Biochemist: The target is bacterial ClpS, the ATP-dependent Clp protease adapter protein: MAVETIQRPATSTVRKPAPRYRVLLHNDDFNSMEHVVESLLKVVPSLTTPQAVDIMMQAHTSGVAVVIICALEHAEFYCEGLQSKGLTSSIEPEE

The starting antibody Fv is: VH: QVQLQQSGPRLVRPSQTLSLTCAISGDSVSNRDAKWSWIRQSPSRGLEWLGRTYYHRSWDNDYAVSVKSRITVNPDTSRNQFTLQLNSVTPEDTALYYCARSYSSPEVGSSGFDYWGQGTLVTVSS VL: QSALTQPASVSGSPGQSITISCTGTSSVEINAFFLSWYQQHPDKAPKVLLYEVSKRASGVSSRFSGSKSGNTASLTISGLQAEDQADYHCSSYGQGASVVFGGGTKLTVL

Modelled complex:
């Protein structure tokens, strides 16, 4: 009988951190490097131009790059934004 | 042989909307590798990029923060042109207005603004 | 104040080399991928000279060259000629993939 499924200690001092997700950019043949960098800067405004260029170059050379690590709601928003610009993007749990 | 030909009124009264048109020959406004910008020039601000429109799987726009609340740049694929609309103008919007193309592709890379219109001096005055 | 800083004017004599600088700010960091230079004669539209720091546009003389060190880009004109007298502008991306221009440099050929 799983008695603990309905009750957890209300006074617990340990909280699990909110799960974090990687927003990934994948290489593709359809977008210029300029368009990739412009899209990163527009969709993820916290990125600087050097950061966006580095992300683009890593996706180009390694096939994939991490754009940002954030909470699920923001990760979904960024991923959808990058896809709306014609880029190939996905998310995955950090862990 | 891309050519950009501008048209529109040269005198606009304060609070009205400034409207300019840029007709394109030798390229398509829907060319996925091109972006279509408006840039203005004044003695006090020099060259100032205002915004752009482009087609890359869908139509999109980018606007300069300084004018974002007042600007619209629209393509017209049937006439192969794009337009500038700048609302609620003041004398500070008096400038020489240019349309310009920028081009980039996986094969060529980035070109900067490689084709410009002839310029239209717009005066905002009572 | 311009997001990219250029000297207001430079001068040189025919046959000499001159250099025009373009320096970013803390908010506008120059990146080689988006750096371009334009020449503008009086009453004419700008014409692209260089893109991606040092790549020459079609038909541009090899007398025009570009470089970048840190947050400063340089346009160098060697073998200065009378027709090089013009305004010169640099451009790069600003925040959010906006485009920014330098304040421009007037080159006088003495």
């Amino acid at each position: 009988m799983a008695v603990e499924t309905i009750q957890r200690p209300a006074t617990s001092t340990v909280r699990k951190p909110a799960p974090r997700y990687r927003v990934l950019l994948h290489n593709d043949d359809f977008n210029s490097m300029e368009h990739v960098v412009e899209s990163l800067l527009k969709v993820v405004p916290s990125l600087t131009t050097p950061q966006a260029v580095d992300i683009m170059m890593q996706a180009h050379t390694s096939g994939v790059a991490v754009v940002i690590i954030c909470a699920l709601e923001h990760a979904e928003f960024y991923c959808e934004g990058l896809q709306s610009k014609g880029l190939t993007s996905s998310i995955e749990p950090e862990e | 042989q891309v050519q950009l030909q501008q048209s529109g009124p040269r005198l606009v009264r304060p609070s009205q909307t400034l409207s300019l048109t840029c007709a394109i020959s030798g390229d398509s406004v829907s060319n996925r590798d091109a972006k279509w910008s408006w840039i203005r020039q004044s003695p006090s601000r020099g060259l100032e990029w205002l915004g752009r429109t482009y087609y890359h799987r869908s139509w999109d726009n980018d606007y300069a923060v300084s004018v974002k609340s007042r600007i619209t740049v629209n393509p017209d694929t049937s006439r192969n042109q794009f337009t500038l609309q700048l609302n609620s103008v003041t004398p500070e919007d008096t400038a020489l207005y240019y349309c310009a193309r920028s081009y980039s592709s996986p094969e060529v890379g980035s070109s900067g603004f490689d084709y410009w219109g002839q310029g239209t001096l717009v005066t905002v005055s009572s | 104040q311009s997001a990219l800083t250029q000297p207001a004017s430079v001068s040189g004599s025919p046959g000499q080399s001159i250099t025009i600088s373009c320096t970013g700010t803390s908010s506008v960091e120059i990146n080689a991928f988006f750096l371009s230079w334009y020449q503008q004669h009086p009453d004419k539209a700008p014409k692209v000279l260089l893109y991606e720091v040092s790549k020459r546009a079609s038909g541009v003389s090899s007398r025009f060259s570009g470089s970048k060190s840190g947050n400063t880009a340089s346009l160098t004109i060697s073998g200065l000629q009378a027709e090089d007298q013009a305004d010169y502008h640099c451009s790069s991306y600003g925040q959010g993939a906006s485009v920014v221009f330098g304040g421009g440099t007037k080159l006088t050929v003495l």

Structural biologist: All structures and outcomes here are computed predictions, not measurements.

Biochemist: Numbering each chain sequentially, with H: and L: for heavy and light and no prefix for the target, which binds more strongly, H:R32W or the start?

Structural biologist: Neither; their predicted binding is equivalent. In CDR-H1, the arginine hydrogen-bonds to the backbone of F30, whereas tryptophan only grazes F30 and N31. A new hydrogen bond from H:H56 to H35 may compensate. The start remains the working design.

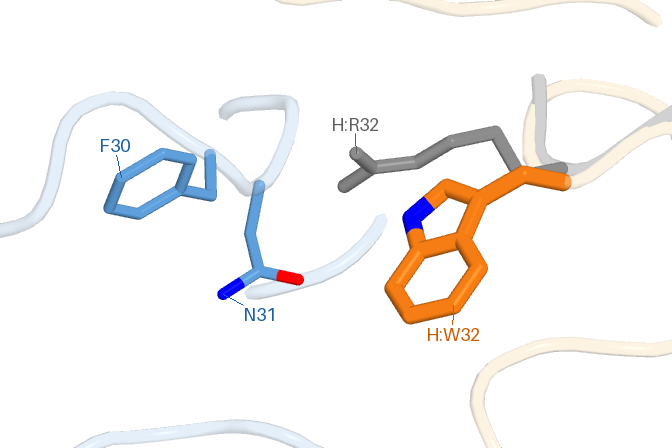
H:R32W beside target F30 and N31, with the old side chain gray, the new one orange and target residues blue. The close-ups each come from a single predicted structure, whose polar contacts are dashed; a bond that most other predictions lack is treated as absent in the text.

Biochemist: Does H:S104H tighten or loosen the complex?

Structural biologist: It loosens the modelled complex. This CDR-H3 serine hydrogen-bonds to S32 and E34 and rests against E34. Histidine cannot be placed reliably, so a shortage of room is only an inference.

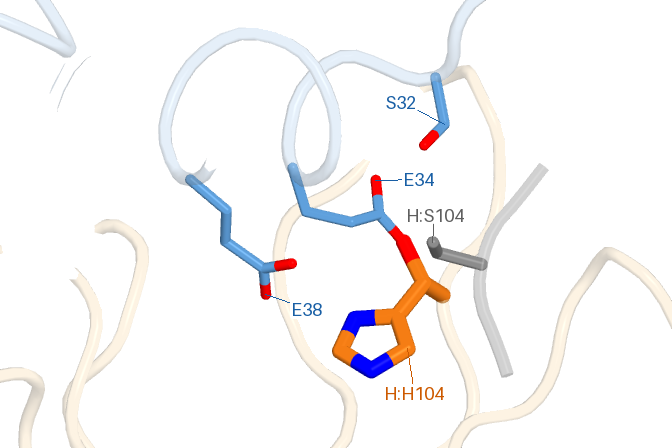
H:S104H with target S32, E34 and E38.

Biochemist: Does H:R57T/L:F33I bind more poorly than the working design, as a colleague thinks?

Structural biologist: No, it is predicted to bind more strongly, and becomes the working design. In CDR-H2, arginine's packing against G86 gives way to a hydrogen bond from threonine to the S84 backbone. In CDR-L1, isoleucine keeps phenylalanine's contact with M33 and also reaches V53, suggesting a better fit to this hydrophobic patch. Either substitution could be responsible.

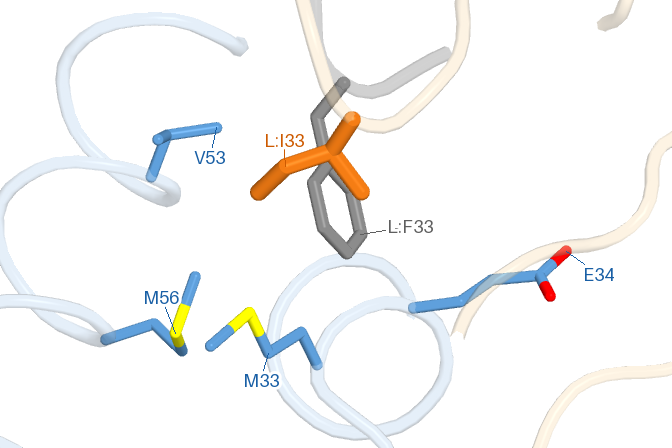
L:F33I with target M33, E34, V53 and M56.

Biochemist: What does H:H56S/H:S105N do to affinity?

Structural biologist: It lowers predicted affinity. H:H56 in CDR-H2 hydrogen-bonds to N31 and lies against H35, while the shorter serine merely brushes H35, S84 and K85. In CDR-H3, H:105 hardly meets S32 with either side chain. Elsewhere, L:I33 gains contact with E34 and L:N31 loses V53. Losing histidine's contacts is the likelier cause, though it is not isolated.

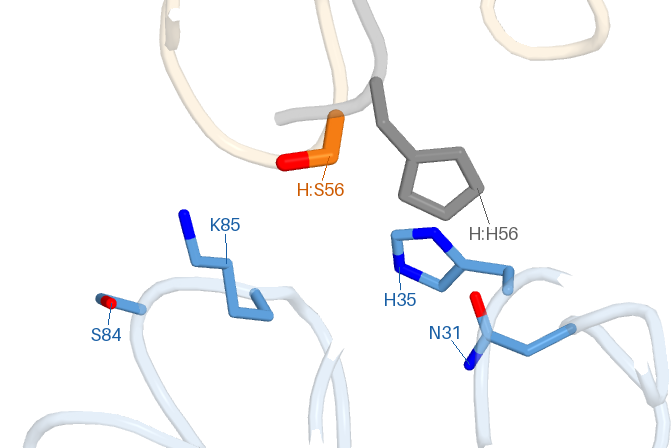
H:H56S with target N31, H35, S84 and K85.

Biochemist: Would H:H56N/H:S105A hurt binding?

Structural biologist: Yes, it is predicted to hurt. The local contacts don't explain why: asparagine keeps histidine's interactions and also hydrogen-bonds to H35, while alanine, like serine, only skims S32. However, H:T57 loses its bond to S84 and L:I33 its packing with M33, so the wider interface may shift.

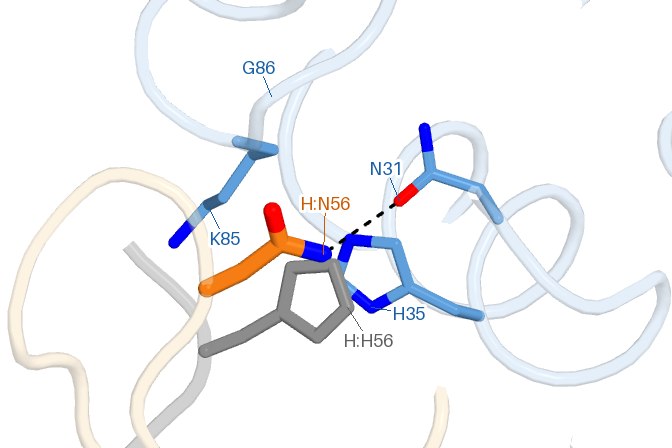
H:H56N with target N31, H35, K85 and G86.

Biochemist: How does L:N31S rank against the working design?

Structural biologist: They look equivalent in the prediction, so asparagine stays. It sits against V53 from CDR-L1, and serine scarcely reaches that far. A polar amide probably gains little from touching valine.

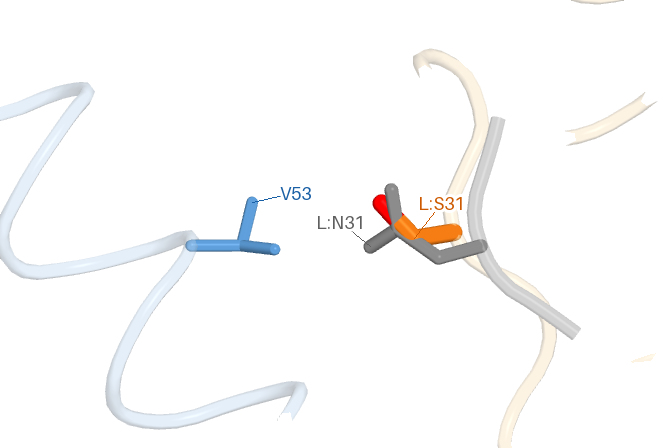
L:N31S with target V53.

Biochemist: Is the complex tighter or looser with H:D60E/H:S104H?

Structural biologist: Looser, as modelled. Glutamate at H:60 in CDR-H2 preserves the salt bridges to K42 and K85 and adds packing against K85. Histidine at H:104 still touches E34 but lacks serine's hydrogen bonds, and H:K35 loses its packing with E38. Since H:S104H alone is also unfavorable, it is the likely cause.

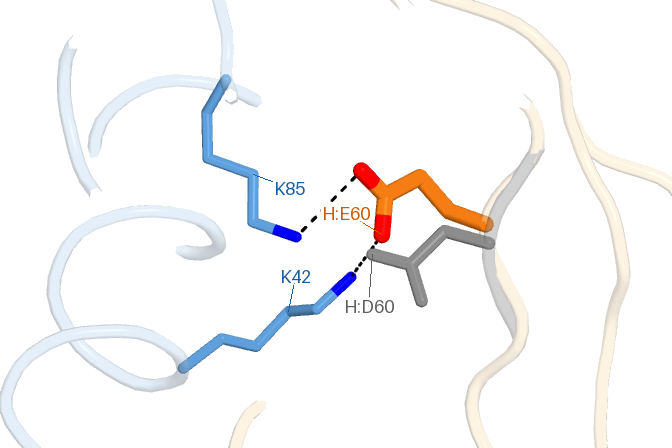
H:D60E with target K42 and K85.

Biochemist: My colleague expects weaker binding from H:T57R/H:S104Y. Do the predictions agree?

Structural biologist: Yes, predicted binding is far weaker. Threonine's bond to S84 and serine's bonds to S32 and E34 are at stake, but neither replacement has a dependable modelled position. Tyrosine may be too bulky at H:104, although its effect cannot be separated from the return to arginine.

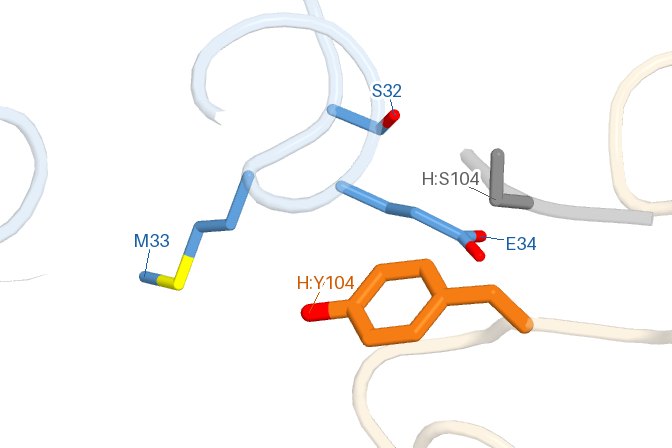
H:S104Y with target S32, M33 and E34.

Biochemist: How does H:P106N affect affinity?

Structural biologist: Computed affinity falls. This CDR-H3 proline nestles against the target loop at F30, N31 and S32. Asparagine trades that packing for a hydrogen bond to the D29 backbone, and L:I33 loses contact with M33. Proline's shape and rigidity seem worth more here than the new bond.

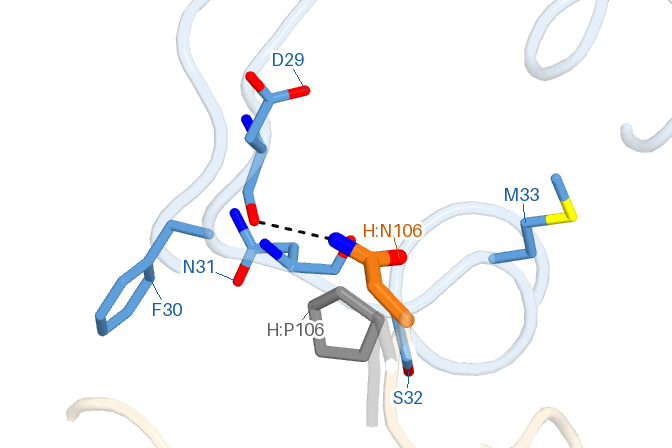
H:P106N with target D29, F30, N31, S32 and M33.

Biochemist: Would L:N31E/L:G96T harm the antibody's grip?

Structural biologist: No, it is predicted to help greatly, and both substitutions join the working design. Where asparagine contacts only V53, the longer glutamate lies across T49, P50 and V53, suggesting that reach matters more than charge. In CDR-L3, glycine grazes L41 and T49, while threonine makes no consistent contact, though it could stiffen the loop. Framework residue H:D62 also moves clear of E38, possibly easing repulsion between the acids, while H:K35 and L:A97 lose packing with E38. Neither substitution can take sole credit.

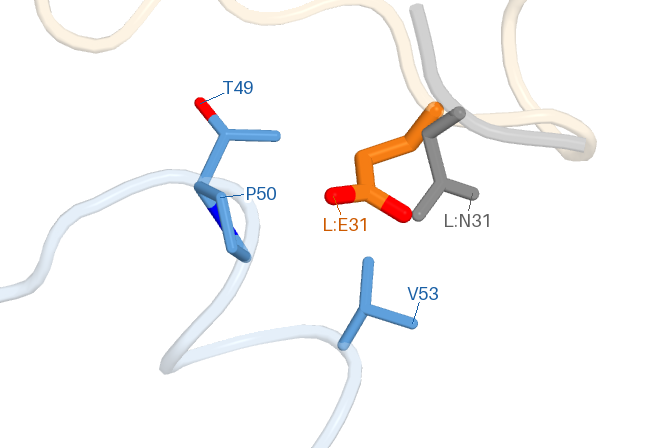
L:N31E with target T49, P50 and V53.

Biochemist: Which binds more strongly, H:T57R/L:Y93L or the working design?

Structural biologist: Neither; predicted binding is comparable, and the working design stands. At H:57, threonine now rests against G86, as does arginine. In CDR-L3, tyrosine packs against E38 and L41, whereas leucine only brushes them and T49. A new hydrogen bond from H:Y54 to K42 and renewed contact between L:A97 and E38 may offset that loss.

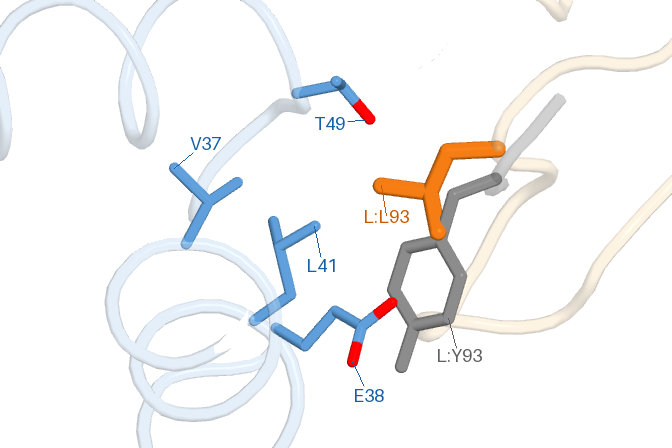
L:Y93L with target V37, E38, L41 and T49.

Biochemist: Does H:N61Q/H:S110W tighten or loosen the complex?

Structural biologist: The computed complex loosens, for no reason evident in the contacts. H:61 in CDR-H2 bonds to K42 through its own backbone, which glutamine preserves. Serine and tryptophan at H:110 in CDR-H3 both lie against E34, and L:A97 regains contact with E38.

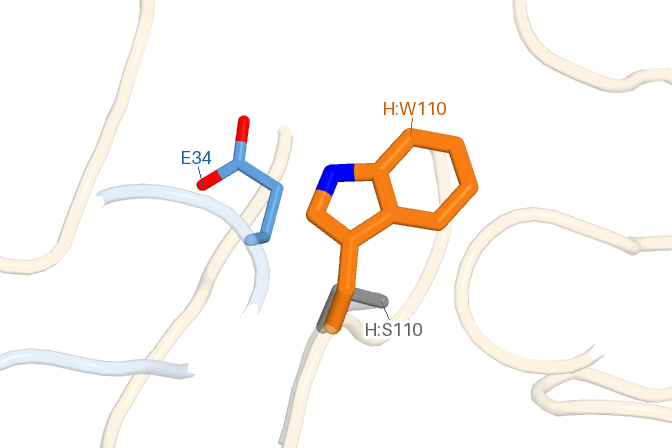
H:S110W with target E34.

Biochemist: Is H:S104L/H:P106S a poorer binder, as my colleague supposes, or not?

Structural biologist: It is predicted to be far poorer. Leucine keeps contact with E34, but its side chain cannot replace serine's hydrogen bonds to S32 and E34. Serine at H:106 gives up proline's packing along F30 to S32 and just grazes S32. H:R32 also loses its bond to F30, and H:D62 again approaches the like-charged E38, although L:A97 regains packing there. Both CDR-H3 substitutions plausibly contribute.

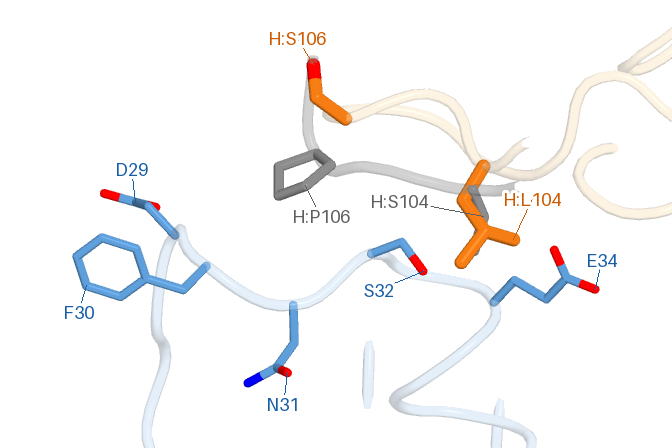
H:S104L/H:P106S with target D29, F30, N31, S32 and E34.

Biochemist: What happens to affinity with L:V99W?

Structural biologist: Predicted affinity rises, and the substitution is carried forward. Valine at this CDR-L3 position has no lasting contact with the target, while the larger tryptophan reaches E34, probably filling unused space. The backbone of L:Q95 also gains a hydrogen bond to T49. These gains apparently outweigh losing the salt bridge from H:D60 to K42 and the hydrogen bond from H:S104 to E34.

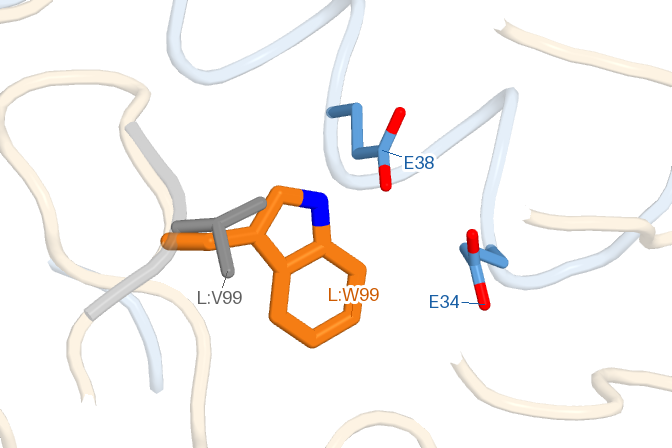
L:V99W with target E34 and E38.

Biochemist: Would H:P106I/L:Y93V hurt binding?

Structural biologist: Yes, binding is expected to suffer. Isoleucine covers D29, F30 and N31, losing proline's contact with S32. Valine gives up tyrosine's packing against E38 and L41, and its backbone bonds to T49 while that of L:Q95 lets go. L:W99 exchanges packing with E34 for a hydrogen bond to E38. H:Y54 gains a bond to K85 and H:D62 packs against K42, but these seem not to repay the lost packing.

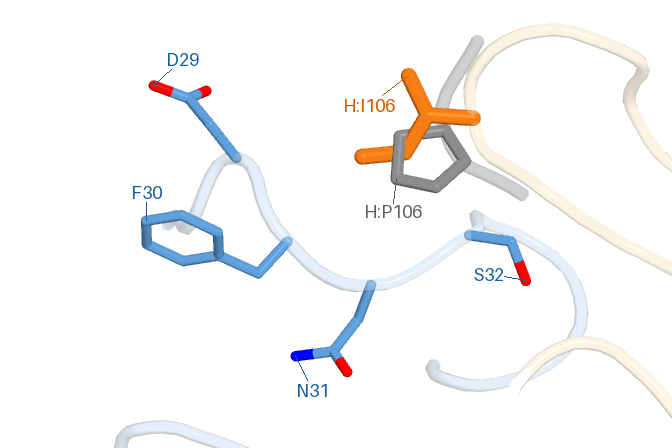
H:P106I with target D29, F30, N31 and S32.

Biochemist: Which design is best overall?

Structural biologist: The one carrying H:R57T/L:N31E/L:F33I/L:G96T/L:V99W. It is predicted to bind far more strongly than the start, with a confidently modelled interface. Its sequence is: VH: QVQLQQSGPRLVRPSQTLSLTCAISGDSVSNRDAKWSWIRQSPSRGLEWLGRTYYHTSWDNDYAVSVKSRITVNPDTSRNQFTLQLNSVTPEDTALYYCARSYSSPEVGSSGFDYWGQGTLVTVSS VL: QSALTQPASVSGSPGQSITISCTGTSSVEIEAIFLSWYQQHPDKAPKVLLYEVSKRASGVSSRFSGSKSGNTASLTISGLQAEDQADYHCSSYGQTASWVFGGGTKLTVL

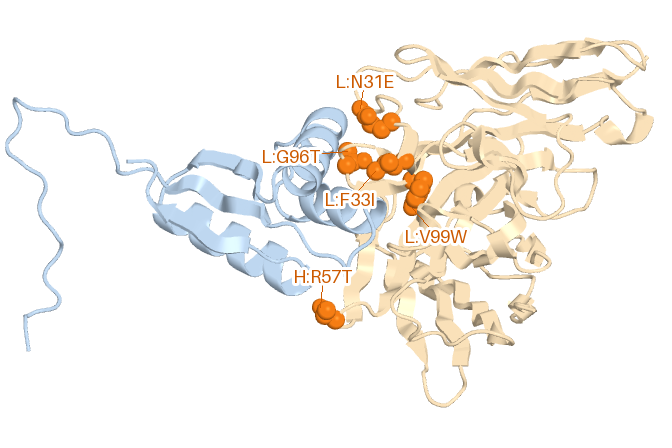
The whole final complex, with ClpS pale blue, the antibody pale orange and side chains that differ from the start as orange spheres.

Biochemist: So what does this target want from a binder?

Structural biologist: Along F30 to E34, the predictions favor a small hydrogen-bonding serine at H:104 and proline at H:106. Nearby, H:H56 bonds to N31 and H35, and H:S110 to E34, while H:T57 meets S84 and G86. Charges are matched, with H:K35 and H:R52 facing E38, H:D60 facing K85 and H:D62 facing K42, though no design tests those pairs in isolation.

From the light chain, they favor side chains with enough reach to pack against the target's helices. Tryptophan at L:99 against E34 is the clearest case. The aromatics L:F34 and L:Y93 cover the surface around V37, E38 and L41, with hydrophobic L:I33 on V37 and the long L:E31 on V53. The support for L:I33, L:E31, L:T96 and H:T57 comes only from paired substitutions.

The predictions disfavor bulk at H:104 and replacing H:P106. Less certainly, they count against replacing H:H56, putting tryptophan at H:110 or leaving an acid close to E38. Nor does a new hydrogen bond reliably make up for the packing it displaces.